# Substitutions in a nanobody against UPF0225 protein Deima_1782

The target, bacterial UPF0225 protein Deima_1782: MSTFSASTYPPFKPCPCGSGRSYSACCAPRHDGSRPAETAEALMRSRYSAYVLNIEPYIRASWHPDTCPEDLLLNDGTKWLSLKITGTEAGGPDDERGTVSFDAMYHLHGRKRRLRERSEFTRLNGAWVYVDGVIS

The starting design, a 113-residue nanobody: DVQLVESGGGLVQPGGSLRLSCAASESISKGYILAWYRQGPGEQRELVAVIDSDGDPTYADSVKGRFTISRDNAKNMVYLLMSNLRPEDTAVYYCNRFPNGPWGQGTQVTVSS

Folding the sequences together gives this model.
């Protein structure tokens, strides 16, 4: 059983990923392993929520081992404010690959900024994992 | 991912200046948000400065007014000009693609009399 849950985040609060569902109904099952992400978009949302909630083990476990950085820095002063999925290509329940494009707003040292990325995903042993991103 | 290689570190006296360079393996003229980080002895790595694709910088409070980040897209270079250096600026300095690019070996800056 996976133990990647964020114990301090209330399960009834809106999910950080901005889906409009509660955390318990959206990304929490991905984080605790009870219902792994079924699509590339669901994985993207769960990874974003993990960045917001500082769940490093989940970020690593959901990253392709060939591309995962040796050292992740999650406590660098960045506050993630919002996520907007702007597009997907493939990445459905029956696909082996997919991409997810998104805008993420963040606050850093008194400045509000935007990250735009098209993230690539693939299956590894049946599970969706993040591979790499292209800044747009 | 883009490869970034740091250079320009060294030993400098308090109040001195030093310019760090970061060479990119591919064009940075479009899209990349680039940053300098540092890690002092026994400390956690921290963000020092970020420069977006438009050249708009953001600085940590501890270095604001003393450090300047810049980019030269034609040369695929990112720079950190450090002025009025203090002993607490002693660290290994890293250049990286914000927020989670791969880490290089960094360049050592030592501020000591």

Numbering is sequential along each chain and follows no antibody scheme. All structures and binding outcomes here were computed, not measured.

The site combined target strands bearing W80, Y106, L108, R111, R113 and L115 with loops bearing D71, L73 and I135. In the starting model, the binder's CDR2 set D52 and D56 against the arginines, while F98 and P99 of CDR3 lay on the hydrophobic strand residues. Framework residues Y37, R45 and W103 met the target's D71–L73 stretch, and Y32 of CDR1 rested on its I135.

## Trial 1: V50P and N100Q

The binder's V50, in CDR2, packed against target L108, while N100, in CDR3, only grazed target Y51, W63, P69, L72 and L73. Basically, V50P with N100Q left predicted binding where it was, and the starting design remained the current lead.

P50 touched target L108 and H109. The longer Q100 settled against W63, L72 and L73 and hydrogen-bonded to the L73 backbone. Why these added contacts brought no benefit was unclear.

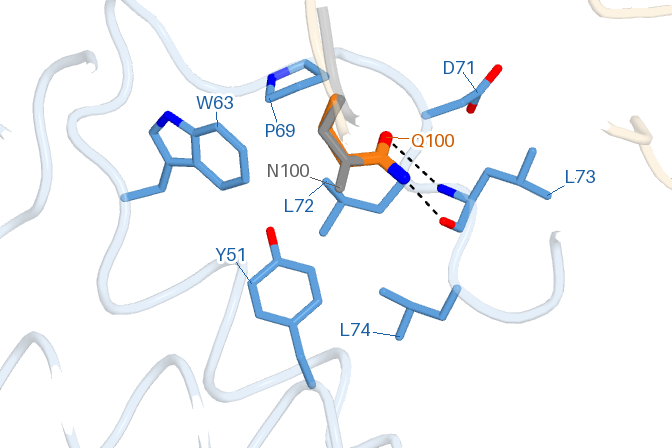
N100Q near target Y51, W63, L72 and L73, with the old side chain gray, the new one orange and target residues blue. Dashes in these pictures mark polar contacts in a single prediction; the text goes by what most predictions agree on, which may be fewer bonds.

## Trial 2: G31V

G31, in the binder's CDR1, just brushed target I135. The G31V variant seemed, by prediction, to bind less strongly than the current lead and was dropped.

It had no reliable pose from which to read contacts. Valine branches right next to the backbone, which this loop may have accommodated poorly.

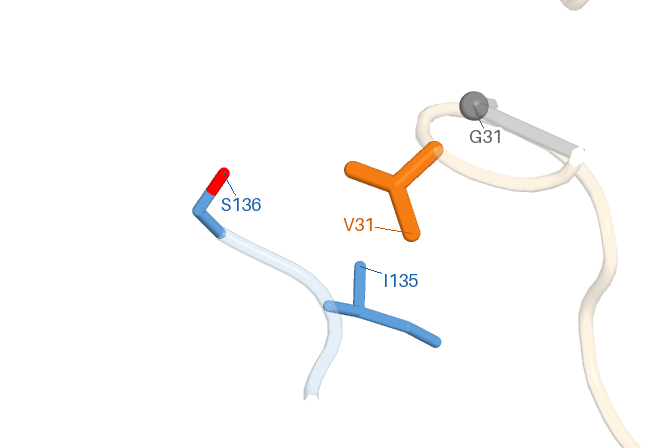
G31V beside target I135 and S136.

## Trial 3: P57L and N100Q

The binder's P57, in CDR2, made a backbone hydrogen bond to target R111, and N100 sat loosely near target W63 and L73. For the P57L and N100Q variant, predicted affinity fell relative to the current lead, and neither substitution was kept.

The complex could not be modelled with confidence, so the loss could not be traced to either position.

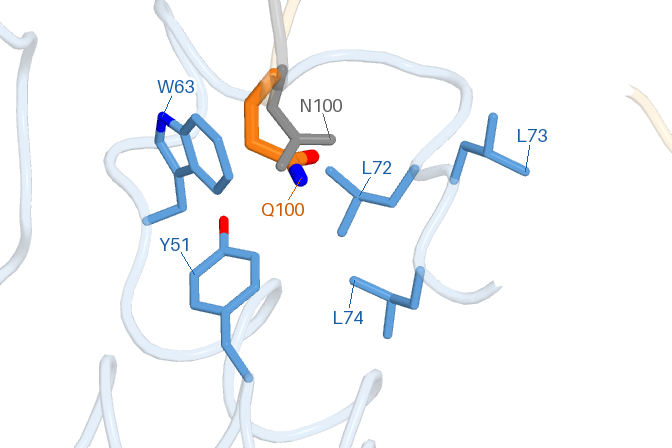
N100Q with target Y51, W63, L72, L73 and L74.

## Trial 4: G31L and T58S

The binder's G31 had little contact with target I135, whereas T58, in CDR2, lay against target R111 and hydrogen-bonded to R113. The G31L and T58S variant was a keeper: predicted to bind better, it became the current lead.

L31 still only skimmed I135. S58 kept the bond to R113 and engaged target H109 through packing and hydrogen bonds, including one from its backbone. Binder Y59 also bonded to H109, and R97 gained a salt bridge to target D132. Losing threonine's methyl while keeping the hydroxyl may have let CDR2 approach H109, though the two substitutions were not tested apart.

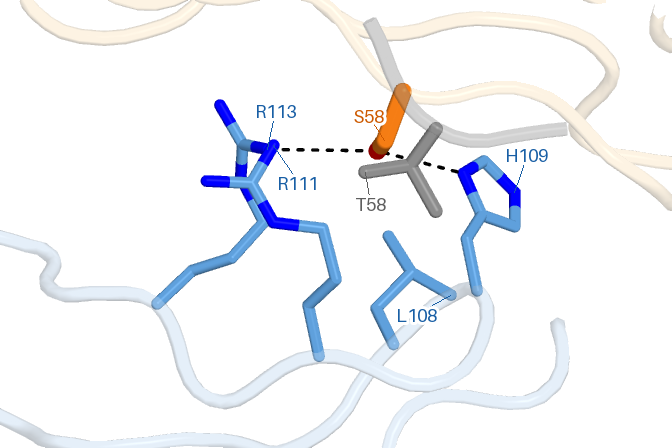
T58S among target L108, H109, R111 and R113.

## Trial 5: Y32I and D52P

The binder's Y32 now lay across target L115, R116 and I135, and D52, in CDR2, formed a salt bridge with target R113. Together, Y32I and D52P disfavored binding in the prediction and were discarded.

I32 found no stable partner. P52 could only pack against R113, which also lost its contacts with binder V50 and S58. Removing the aromatic ring, the charge or both could have been responsible.

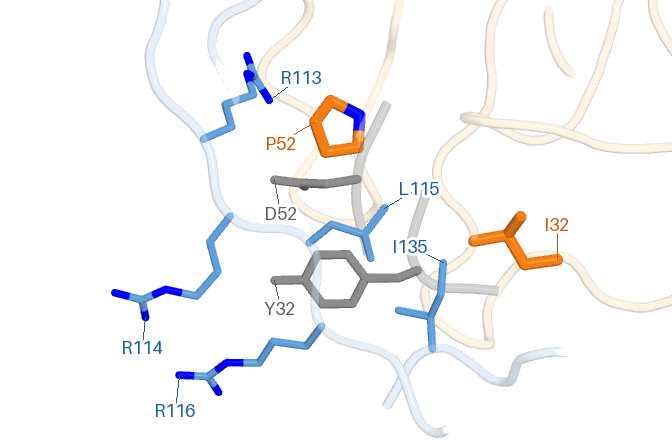
Y32I and D52P with target R113, L115, R116 and I135.

## Trial 6: Y32R

Here arginine alone replaced the binder's Y32, the ring resting on target L115, R116 and I135. Predicted affinity after Y32R stood below that of the current lead, so tyrosine stayed.

R32 hydrogen-bonded to the backbone of target G133 but gave up the ring's packing, and CDR2 lost contacts with target L108 and R113. A flexible, charged chain was probably a poor substitute for a broad ring on this partly hydrophobic patch.

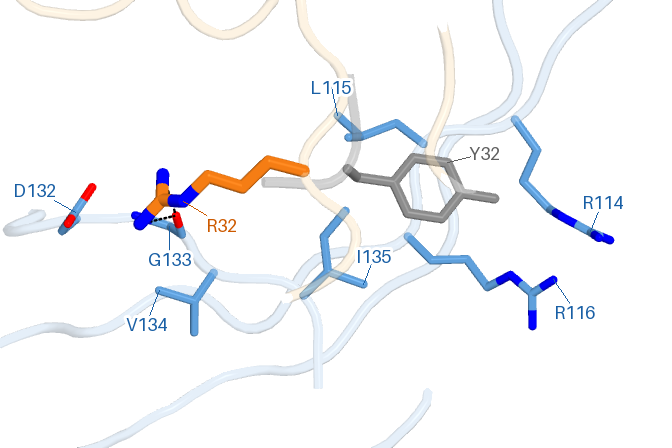
Y32R near target L115, R116, G133 and I135.

## Trial 7: F98W and N100W

In the binder's CDR3, F98 nestled against target T78, W80, Y106 and L108, while N100 touched target L72 and bonded to the L73 backbone. Basically, F98W with N100W pushed predicted binding downward, and the pair was rejected.

W98 retained the phenylalanine's partners and added L115. W100 reached W63 but lost the L72 contact and the bond to L73, and CDR2 loosened at target H109 and R113. The extra bulk may have shifted the binder, or the missing amide may have mattered.

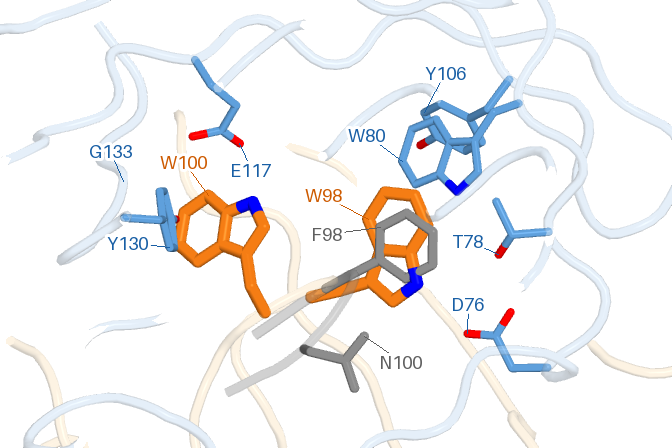
F98W and N100W, with target D76, T78, W80 and Y106 among the residues drawn.

## Trial 8: V50P and N100Q

This pair returned on a binder now carrying L31 and S58, where V50 touched target L108, H109 and R113, and N100 met target L72 and the L73 backbone. The V50P and N100Q variant seemed to bind more strongly than the current lead in the model, and replaced it.

P50 retained only H109. Q100 preserved the bond to L73 and packed against target Y51, W63 and L73. Glutamine's extra methylene plausibly extended its reach without sacrificing the amide, although P50 may have contributed too. The same pair had been neutral in trial 1, so its effect evidently depended on the background.

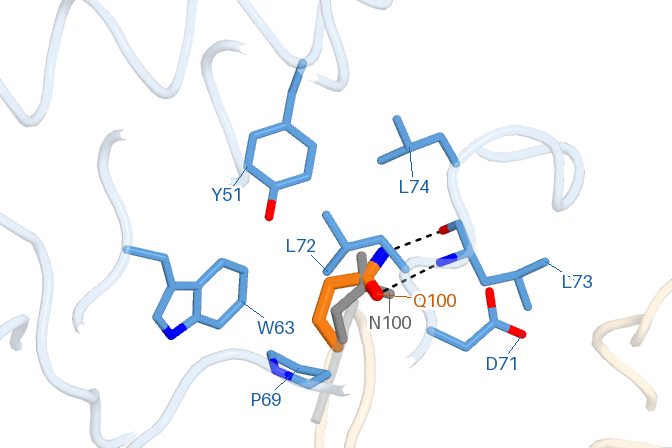
N100Q with target Y51, W63, L72 and L73.

## Trial 9: Y32I

In the current lead, the binder's Y32 rested on target V134. For the Y32I variant, predicted affinity fell sharply, and the substitution was dropped.

I32 touched target R116 and I135, but across the interface binder Q100 came away from target Y51 and W63. Hydrophobicity alone was apparently insufficient at position 32, where the ring may have helped seat the whole nanobody.

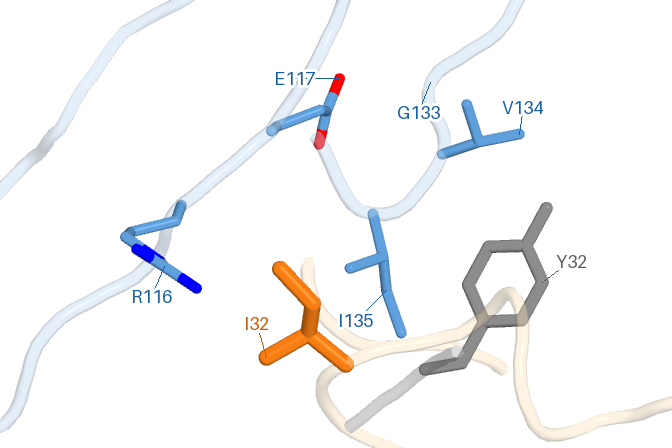
Y32I near target R116, V134 and I135.

## Trial 10: Y32R and R97L

The binder's Y32 packed against target V134, and R97, in CDR3, formed a salt bridge with target D132. The Y32R and R97L variant was one to drop, with far worse predicted binding than the current lead.

R32 only grazed target I135 and S136, L97 made no lasting contact, and Q100 lost target Y51. Removing the salt bridge may have added to the damage, but Y32R had already been unfavorable alone, so the share due to R97L remained uncertain.

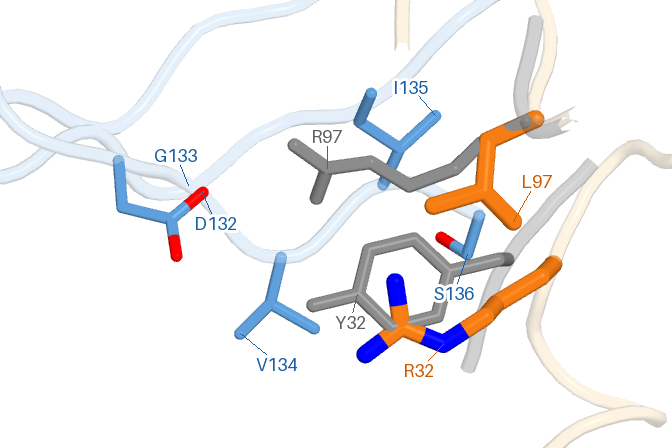
Y32R and R97L beside the target stretch from D132 to S136.

## Trial 11: P57L

The binder's P57 still hydrogen-bonded through its backbone to target R111. P57L favored binding in the prediction, and this variant became the current lead.

L57 made backbone bonds to both R111 and R113. Leucine has the backbone NH that proline lacks, which probably helped CDR2 pair with this target strand. Binder K30 also gained packing on target V134 and a main-chain bond with I135, although the salt bridges from binder R45 and D52 disappeared. P57L had been part of the unfavorable pair in trial 3, so this benefit too seemed to depend on context.

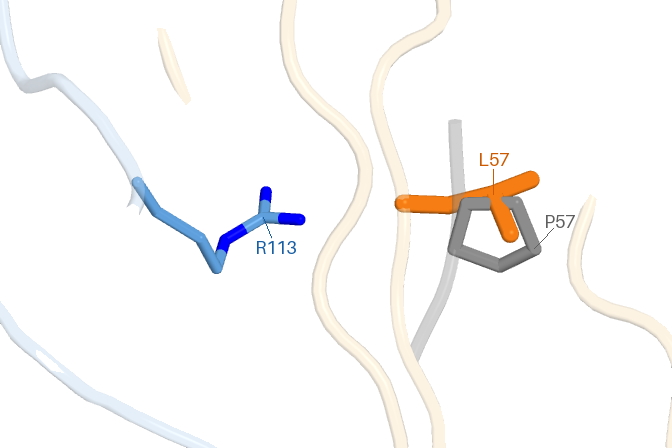
P57L next to target R113.

## Trial 12: I33L and Y59R

The binder's I33, in CDR1, packed against target Y106 and L115, and the backbone of Y59, in CDR2, bonded to target H109. Predicted affinity after I33L and Y59R stood far below that of the current lead, which was retained.

No dependable pose emerged to explain this. Leucine's different branching might have spoiled the fit, or arginine might have been unwelcome near the target's basic residues.

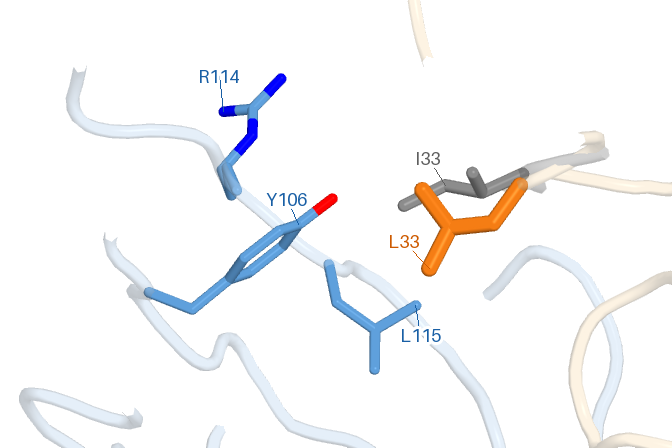
I33L with target Y106, R114 and L115, the variant laid onto the earlier design's pose.

## Trial 13: S29L and S53T

The binder's S29, in CDR1, and S53, in CDR2, each made only glancing contact with target I135. Basically, S29L with S53T moved predicted binding neither way, and the current lead stood.

L29 had no consistent partner, while T53 packed against I135. Binder L31 took over the contacts of K30 with target V134 and I135, suggesting that CDR1 had merely exchanged one arrangement for an equivalent one.

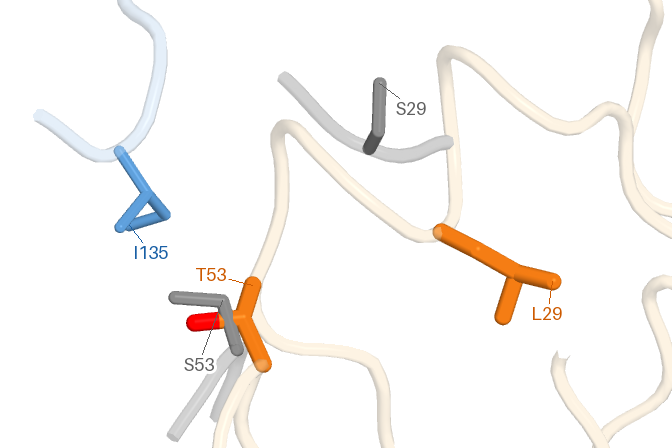
S53T and S29L with target I135.

## Trial 14: Y32K and L57Y

The binder's Y32 covered target L115, R116 and I135, and the L57 backbone bonded to target R111 and R113. The Y32K and L57Y variant seemed, in the model, to bind far less strongly than the current lead and was set aside.

K32 kept only I135, and Y57 only the bond to R111. Binder K30 let go of target V134 and I135, and I33 of Y106. The result fitted the earlier losses at position 32, but L57Y may have shared the blame.

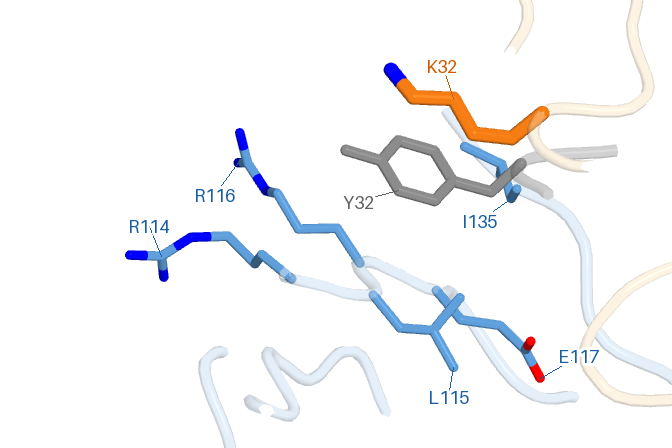
Y32K near target L115, R116 and I135.

## Trial 15: S29L

This time leucine alone replaced the binder's S29, which lay at the fringe of target I135. For the S29L variant, predicted affinity stayed level with the current lead, and serine was retained.

L29 again made no persistent contact, so the position probably lay too far out for a larger side chain to help.

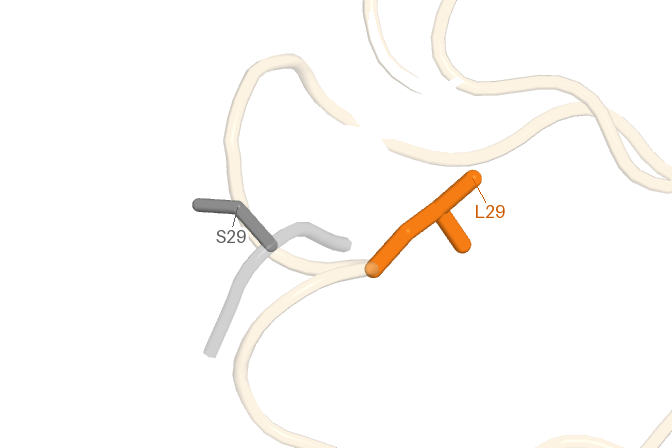
S29L, with the old binder laid onto the new pose and no target residue close enough to draw.

## Trial 16: I33F and D56Y

The binder's I33 sat against target Y106 and L115, while D56, in CDR2, formed salt bridges with target R111 and R113 and a backbone bond to R113. The I33F and D56Y variant was another to drop, predicted to bind far worse than the current lead.

It could not be placed reliably on the target. Losing the carboxylate that faced the arginines was a plausible cause, as was crowding by phenylalanine at position 33.

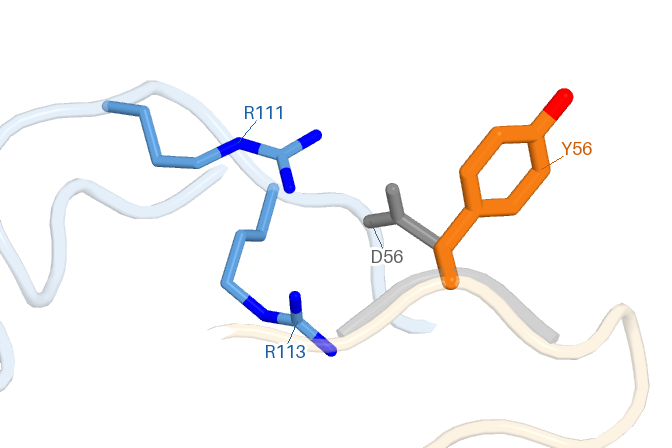
D56Y with target R111 and R113, the variant laid onto the earlier design's pose.

## The final design and what the target favors

The best design came from trial 11 and carried G31L, V50P, P57L, T58S and N100Q. It had a confidently modelled interface and far better predicted binding than the start.

Its sequence: DVQLVESGGGLVQPGGSLRLSCAASESISKLYILAWYRQGPGEQRELVAPIDSDGDLSYADSVKGRFTISRDNAKNMVYLLMSNLRPEDTAVYYCNRFPQGPWGQGTQVTVSS

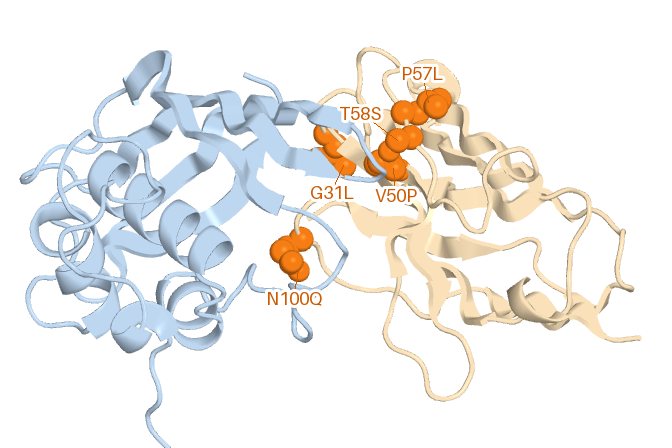
The final complex, target pale blue and binder pale orange, with side chains that differ from the start as orange spheres.

The predictions favor a CDR2 that pairs with the target's H109–R113 stretch: an acidic D56 facing R111 and R113, leucine with its free backbone NH at 57, and a small hydroxyl at 58. In CDR3 they favor R97 opposite target D132, F98 and P99 on the hydrophobic surface around W80, and a long amide at 100 reaching Y51, W63 and L73. Framework Y37, R45 and W103 also cover target L73. L31, P50, S58 and Q100 were adopted in pairs, so their individual worth is uncertain.

In CDR1, the clearest predicted preference is for tyrosine at 32, over target L115, R116 and I135, with I33 alongside on Y106 and L115. The predictions argue against aliphatic or basic residues at 32 and valine at 31, and show nothing to gain from leucine at 29. On the weaker evidence of paired substitutions, they also discourage changing I33, removing the charges of D56 or R97, and placing tryptophans at 98 and 100.